# Mutating a minibinder against a DUF2007 domain-containing protein

The target is a DUF2007 domain-containing protein from unclassified Eubacteriales.

Target sequence: MDTFRIKLDNQFEAELYTNILDEESIPHVLITNNSLTYNGIFELTMGWGCIEIPIEHEKKALMLYKALKDSFNKEEI

Starting binder sequence: SEKKIKKRIQKRVLREMARFIKRRSPNDDSREALRLIEEFLRADKGGDDEAKKSLLRRALRLLILILKSTNHNDKDARIVIIAFRRMVRRKARQ

Here is the predicted structure of the unmutated complex.
Amino acid sequence: MDTFRIKLDNQFEAELYTNILDEESIPHVLITNNSLTYNGIFELTMGWGCIEIPIEHEKKALMLYKALKDSFNKEEI
Amino acid sequence: SEKKIKKRIQKRVLREMARFIKRRSPNDDSREALRLIEEFLRADKGGDDEAKKSLLRRALRLLILILKSTNHNDKDARIVIIAFRRMVRRKARQ
Repeated sequence: MDTFRIKLDNQFEAELYTNILDEESIPHVLITNNSLTYNGIFELTMGWGCIEIPIEHEKKALMLYKALKDSFNKEEI
Repeated sequence: SEKKIKKRIQKRVLREMARFIKRRSPNDDSREALRLIEEFLRADKGGDDEAKKSLLRRALRLLILILKSTNHNDKDARIVIIAFRRMVRRKARQ
């Protein structure tokens, strides 16, 4: 099964995004430094973590992620 | 539509920020901040904009007090409160 990954910056972002994906019935696997490697080393190489999603959901998953990030970070010029 | 989804996500972000802070700092201030944010989200779309902005400013004030009173080690709570402040400032300019 072909998948893609979205980088997650912190625990709040991870919790929020996984809840949104659950509501939209989009399958996913959350990958954190606690689930793969020793905490410090994993965080330096991948950041906080990522989420792996089947490629057939890519368009919708990315739209939802962008909407989430826009709520956090969008600044007006 | 994409615009409706974006607005739904924005409301979800606000609610989940308040819930997150309440879980990390369960006290009267975080409970009241959650109540204020929930009141903001229920407010009539065509209602008084200043009353709605006042709710967010009051919630922000409480969250900043929580930020100052926490033991500097809750980095995730700090990230969330700073992001909430940014969102409140953005809405004040609208």

All structures and effects described here come from computation, and none has been measured by experiment.

## 1. M17A+A83I

Is the binder predicted to bind the target better with M17A+A83I?

Prediction: No, worse than its parent, the starting binder.

Binder M17, on helix 1, packs against target F12 and F72, while alanine reaches only F12. On helix 4, isoleucine touches target F72 just as A83 does. Shortening the methionine may leave a gap between the rings, or isoleucine may crowd the site; the pair cannot tell us which. Both mutations are dropped.

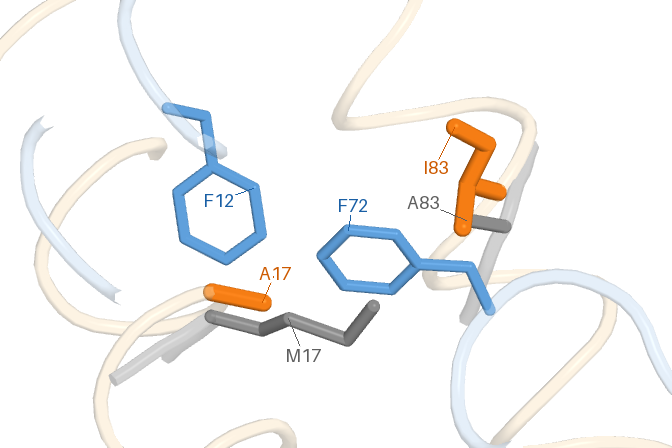
M17A+A83I near target F12 and F72, with old side chains in gray, new ones in orange and target residues in blue. In every panel, a dashed line is a polar contact in that particular model; the text counts only contacts that most of the models share.

## 2. V13T

Is V13T expected to weaken the interaction with the target?

Prediction: No, the interaction tightens.

Binder V13, on helix 1, rests against target L16 and S71. Threonine keeps these contacts and adds target F72. It is about the size of valine but swaps a methyl for a hydroxyl, which plausibly suits a snug site bordered by a serine. This design becomes the parent.

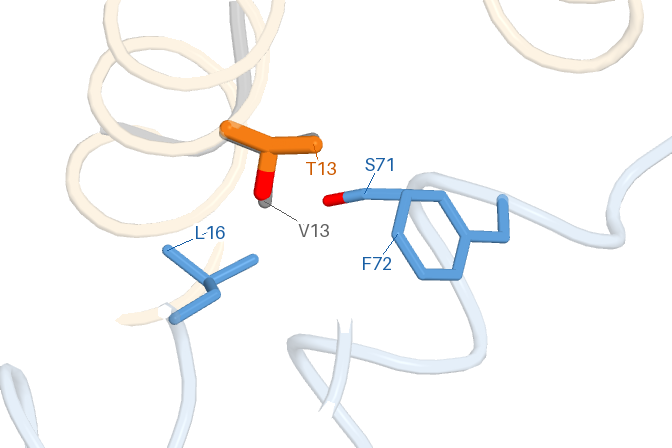
V13T with target L16, S71 and F72.

## 3. I5A+R24M

Should the I5A+R24M variant bind better or worse than the parent?

Prediction: Worse; binding drops.

Binder I5, early in helix 1, packs against target M63, and alanine makes no lasting contact. Binder position 24 only grazes target Q11 as either arginine or methionine. The lost hydrophobic contact is the likelier cause, though I5A is not tested alone. The parent stays.

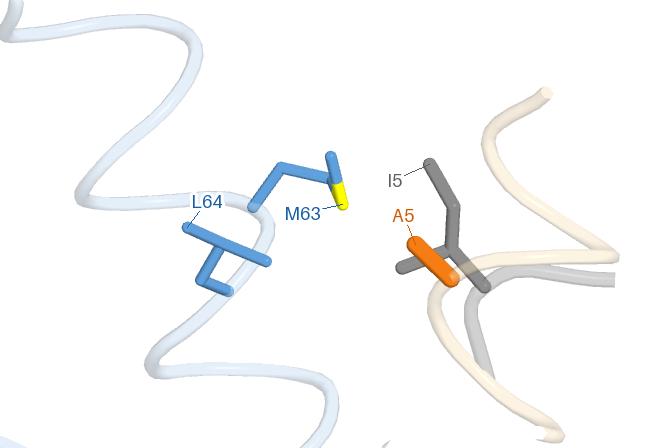
I5A with target M63 and L64.

## 4. T13I

Does T13I compromise predicted recognition of the target?

Prediction: Yes, recognition is badly compromised.

Isoleucine still meets target L16 and S71, but trades target F72 for L68. Binder I79 also loses touch with target N10. The larger, nonpolar side chain may fit poorly enough to shift the binder on its site. Threonine stays.

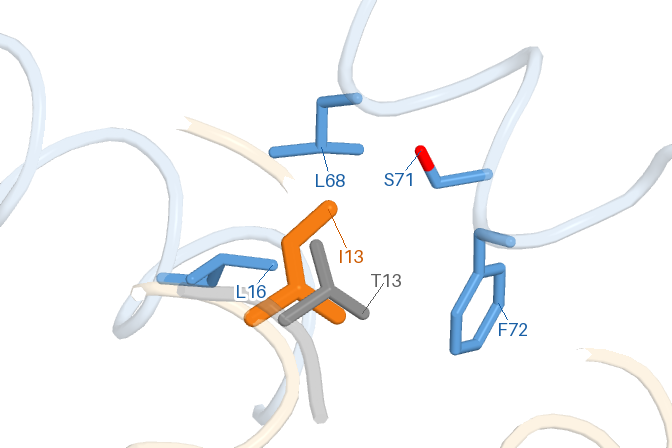
T13I with target L16, L68, S71 and F72.

## 5. R8Y

Does the modelled binder hold the target better with R8Y?

Prediction: No, about the same.

Binder R8, on helix 1, forms a salt bridge with target E24, whereas tyrosine hydrogen-bonds to target E23. One polar contact with this acidic patch seems to serve as well as another. The mutation is not kept.

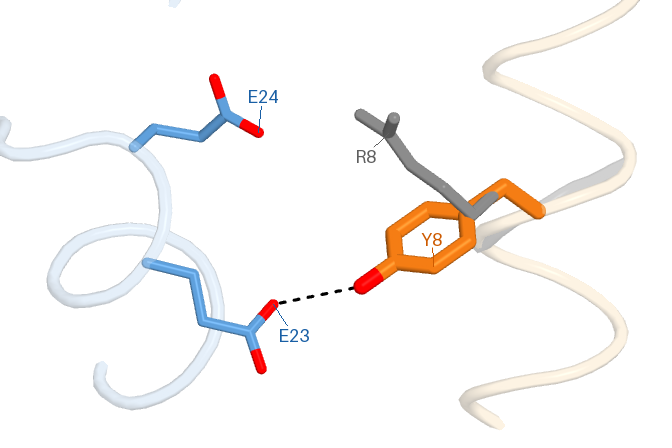
R8Y with target E23 and E24.

## 6. R90K

Does R90K weaken the computed interaction?

Prediction: No, the interaction is essentially unaffected.

Binder R90, on helix 4, lies against target K74. Lysine keeps the positive charge but only brushes target D70 and N73, so the packing on K74 appears dispensable. Binder I79 again leaves target N10, this time at no evident cost. The parent is unchanged.

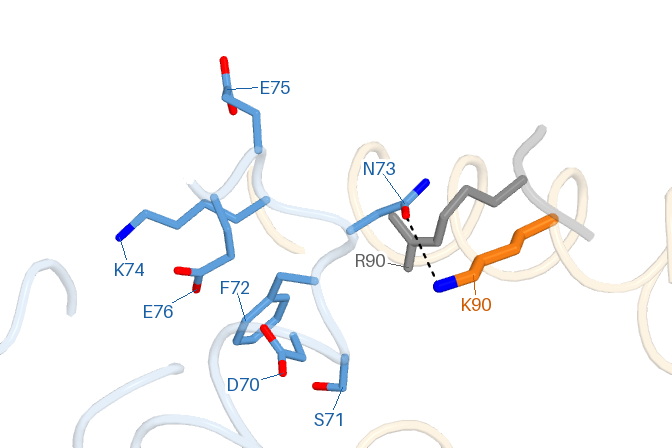
R90K beside the target stretch from D70 to E76.

## 7. T13L

Is the T13L variant expected to bind better or worse than the parent?

Prediction: Much worse; binding drops sharply.

Leucine keeps threonine's contacts with target L16, S71 and F72 and adds target F12. Elsewhere, however, binder I9, F20 and I79 lose their packing on target I20, E15 and N10, respectively. Together with T13I, this suggests that extra bulk here props the surfaces apart. T13 remains.

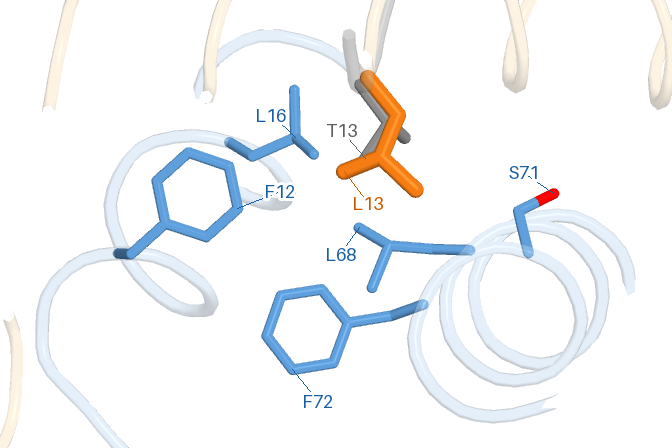
T13L with target F12, L16, L68, S71 and F72.

## 8. D76Y+M87S

Does D76Y+M87S compromise recognition in the model?

Prediction: Yes, severely.

Both positions lie on helix 4. In the parent, binder D76 skims target N10 and Q11, and binder M87 skims target S71. The variant has no reliably predicted binding arrangement, so there are no new contacts to compare. Such light original contacts do not explain the loss, and neither mutation is kept.

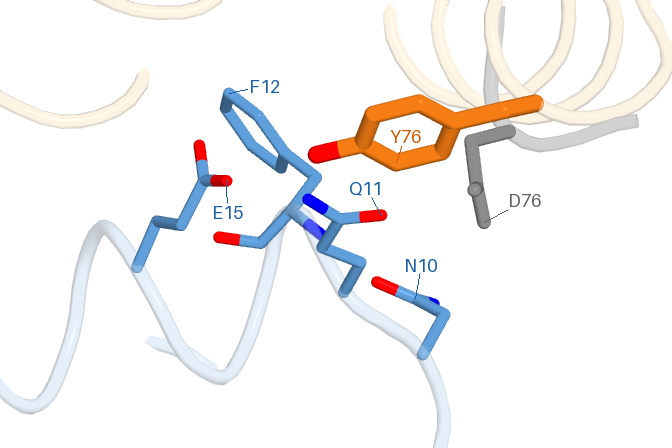
D76Y with target N10, Q11, F12 and E15.

## 9. K6I+R90Q

Is binding predicted to improve with K6I+R90Q?

Prediction: No, it is far worse.

Binder K6, on helix 1, sits near the like-charged target K66, and isoleucine replaces that pairing with packing on target A67. Glutamine at binder position 90 gives up arginine's packing on target K74 and only glances off K74 and E75. Each mutation removes a positive charge, which could matter against an acidic target, but the contacts do not settle the cause. The parent stands.

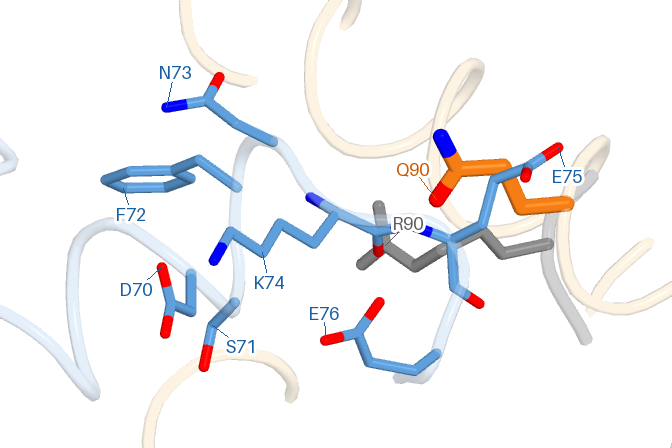
R90Q beside target residues D70 through E76.

## 10. F20Y

Is F20Y expected to loosen the interaction?

Prediction: Yes, it weakens the interaction.

Binder F20, toward the end of helix 1, packs against target F12 and E15. Tyrosine retains only F12. Its added hydroxyl may be hard to accommodate without moving the ring away from E15. Phenylalanine stays.

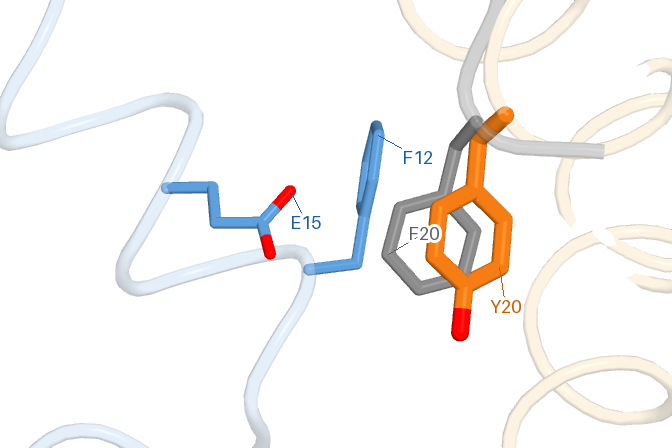
F20Y with target F12 and E15.

## 11. R24K

Should the R24K variant bind better or worse than the parent?

Prediction: Neither, it's about the same.

Arginine and lysine at binder position 24 both make only fleeting contact with target Q11. Binder F20 gains packing on Q11, with no clear benefit. A swap that preserves charge at the rim seems to matter little, and it is not carried forward.

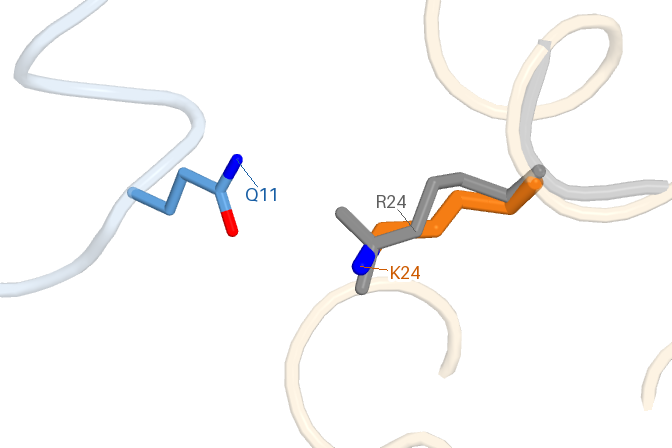
R24K with target Q11.

## 12. F20M

Does F20M compromise predicted recognition?

Prediction: Yes, recognition suffers greatly.

With methionine in place of the binder ring that packs on target F12 and E15, the model cannot place the binder with confidence. Methionine is hydrophobic but flexible, so the site probably needs the flat, rigid face of phenylalanine as well as its nonpolar character. The mutation is discarded.

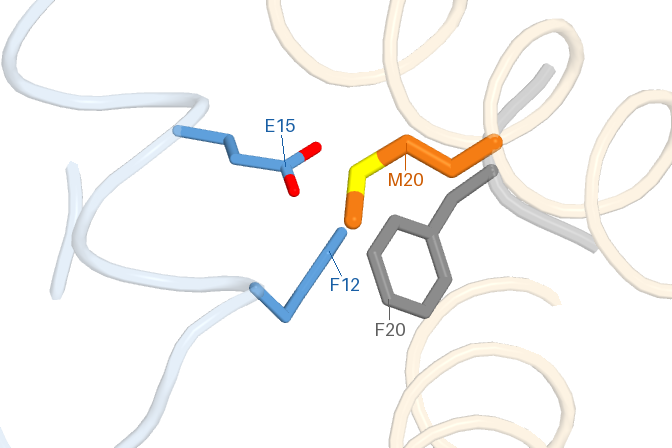
F20M with target F12 and E15.

## 13. F20H+R93K

Is the binder predicted to bind better with F20H+R93K?

Prediction: No, far worse.

Histidine at binder position 20 still packs on target F12, and hydrogen-bonds to target E15 where phenylalanine packs against it. Binder position 93, on helix 4, has no persistent target contact before or after. The smaller, more polar ring is the likelier culprit, in line with F20Y and F20M, though this design does not isolate it. The parent is retained.

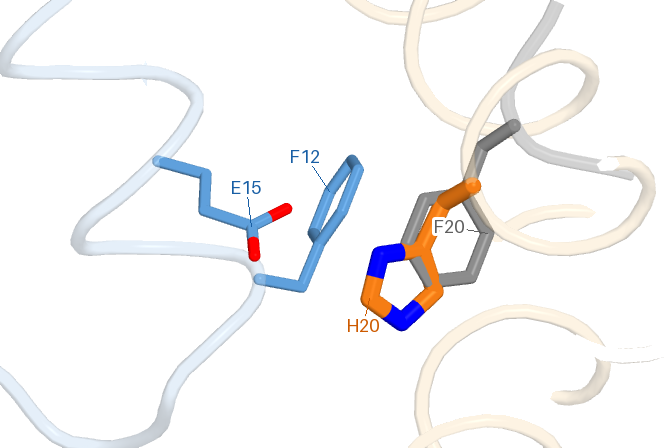
F20H with target F12 and E15.

## 14. R12K

Does R12K weaken the modelled interaction?

Prediction: No, the interaction strengthens.

Binder R12, on helix 1, forms a salt bridge with target E23. Lysine preserves it, adds a hydrogen bond to target N19 and packs against target L16, N19 and I20. Its slimmer tip probably lets the carbon chain lie along the target helix while the amine reaches polar partners. The new parent carries V13T+R12K.

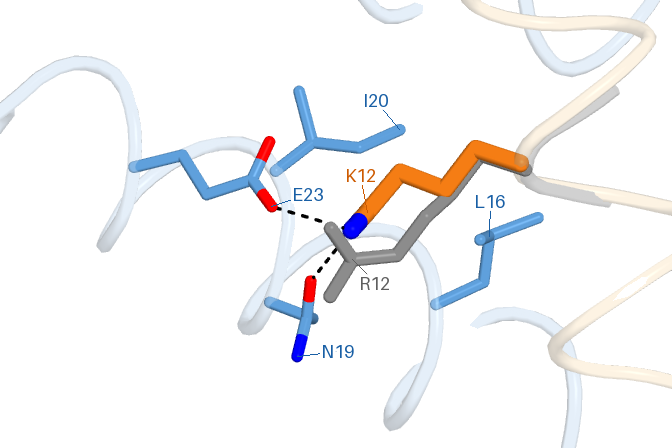
R12K with target L16, N19, I20 and E23.

## 15. Q10E

Is the Q10E variant expected to bind better or worse than the parent?

Prediction: Neither, binding is about level.

Binder position 10, on helix 1, only brushes target S71 with either side chain. Elsewhere, binder E2 and M87 gain packing on target M63 and S71, while binder F20 and I79 lose it on target E15 and N10. These shifts may offset each other. Q10 stays.

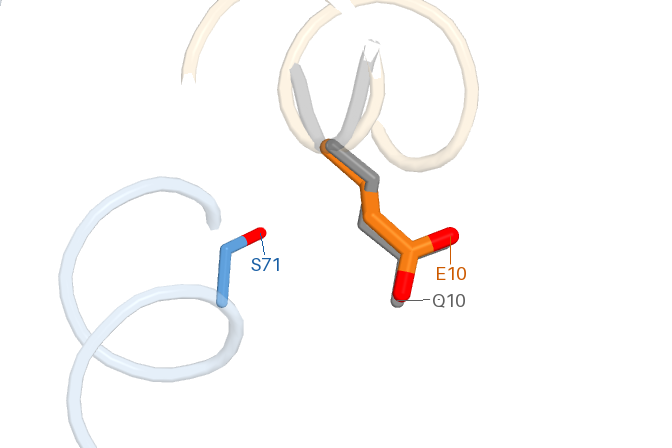
Q10E with target S71.

## 16. K6F+E16M

Does K6F+E16M compromise computed recognition of the target?

Prediction: No, recognition improves.

In this parent, binder K6 forms a salt bridge with target D70 but also sits near the positive target K66. Phenylalanine gives up both and packs against target A67, D70 and S71. Further along helix 1, binder E16 touches target F12 and L16, and methionine extends that packing to target E15 and N19. Binder R90 also moves its hydrogen bond from the backbone of target S71 to that of N73.

Both mutations replace a charge with nonpolar surface, and E16M removes an acid near target E15, so either could drive the gain. The earlier loss with K6I+R90Q cautions against assuming that any hydrophobic residue suits position 6. Both mutations join the parent.

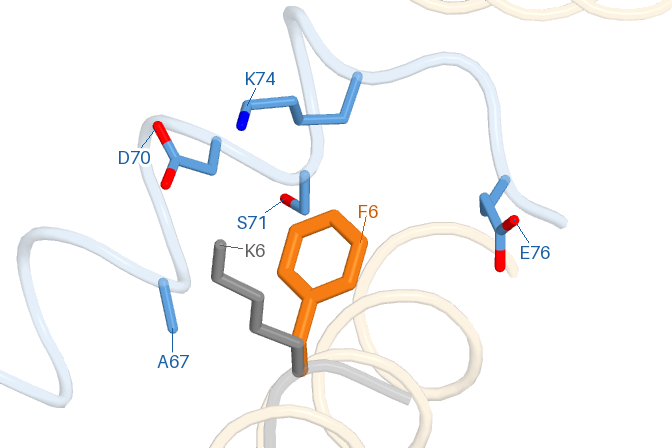
K6F with target A67, D70, S71, K74 and E76.

## 17. R8H

Does R8H improve predicted binding?

Prediction: No, it is about the same.

Binder R8 now makes its salt bridge with target E23. Histidine packs against the same glutamate and hydrogen-bonds to it. As with R8Y, a hydrogen bond appears able to stand in for the charge pair. The parent keeps R8.

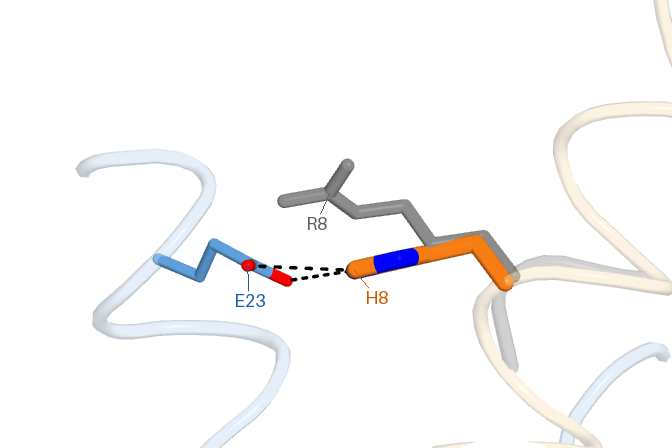
R8H with target E23.

## 18. Q94M

Is Q94M expected to weaken the interaction?

Prediction: No, the interaction is essentially unchanged.

Binder Q94, the C-terminal residue, grazes target E75 and E76, and methionine packs against E75. A contact between a loose chain end and a charged loop probably buries little nonpolar surface. The mutation is not kept.

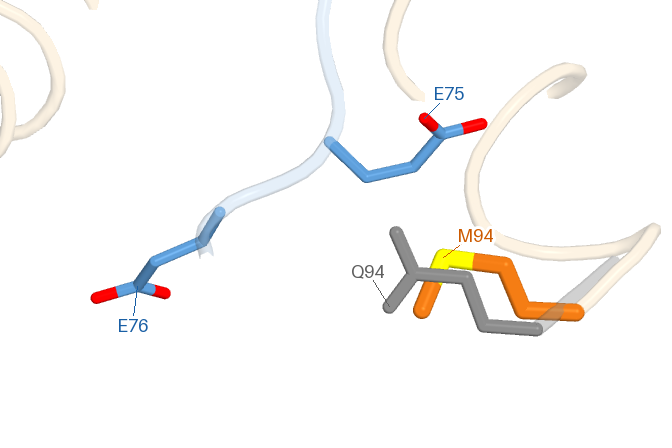
Q94M with target E75 and E76.

## The resulting binder

The best design overall is design 16, which carries K6F+R12K+T13 from V13T along with E16M, all on helix 1. It is predicted to bind far better than the starting binder, and its interface is modelled with confidence.

Final binder sequence: SEKKIFKRIQKKTLRMMARFIKRRSPNDDSREALRLIEEFLRADKGGDDEAKKSLLRRALRLLILILKSTNHNDKDARIVIIAFRRMVRRKARQ

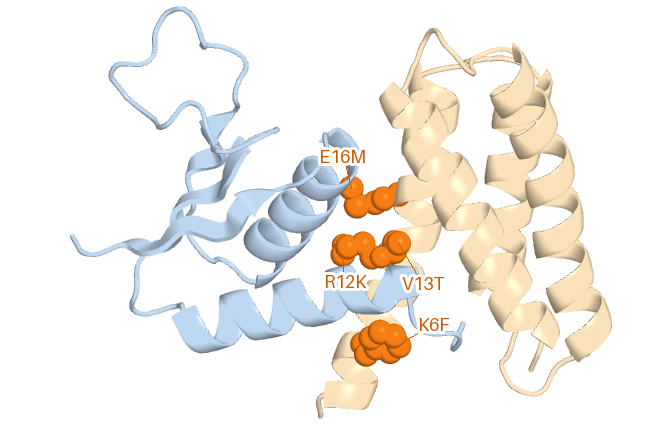
The whole final complex, with the target in pale blue, the binder in pale orange and the side chains that differ from the start as orange spheres.

## What this target wants from a binder

The predictions favor a helix laid along the target's hydrophobic surface, from M63 and A67 across I20 and L16 to F72 and F12. Binder I5 covers target M63, binder I9 meets target I20 and A67, and binder M17 spans target F12 and F72. The designs that trim I5 or M17 to alanine fare worse, though each has a second mutation. Binder F6 and M16, favored as a pair, broaden this nonpolar face.

Two binder positions look especially selective. Position 13 favors small, polar threonine, which in the final model packs against target L16, S71 and F72 and hydrogen-bonds to S71. Position 20 favors phenylalanine against target Q11, F12 and E15.

Along the polar edge, the predictions favor lysine at binder position 12, which combines packing with bonds to target N19 and E23. Binder R23 pairs with target E15, and binder position 8 accepts arginine, tyrosine or histidine beside target E23. Helix 4 adds support, with binder V80 on target F12, binder A83 on target F72, and binder R90 and K91 hydrogen-bonding to the target backbone at N73 and I77. The single swaps tried at binder positions 10, 24, 90 and 94 make little difference.

The predictions argue against isoleucine or leucine at binder position 13, against tyrosine, methionine and probably histidine at position 20, and against the combinations D76Y+M87S and K6I+R90Q. Above all, they favor side chains that fit their site while leaving the neighboring packing intact.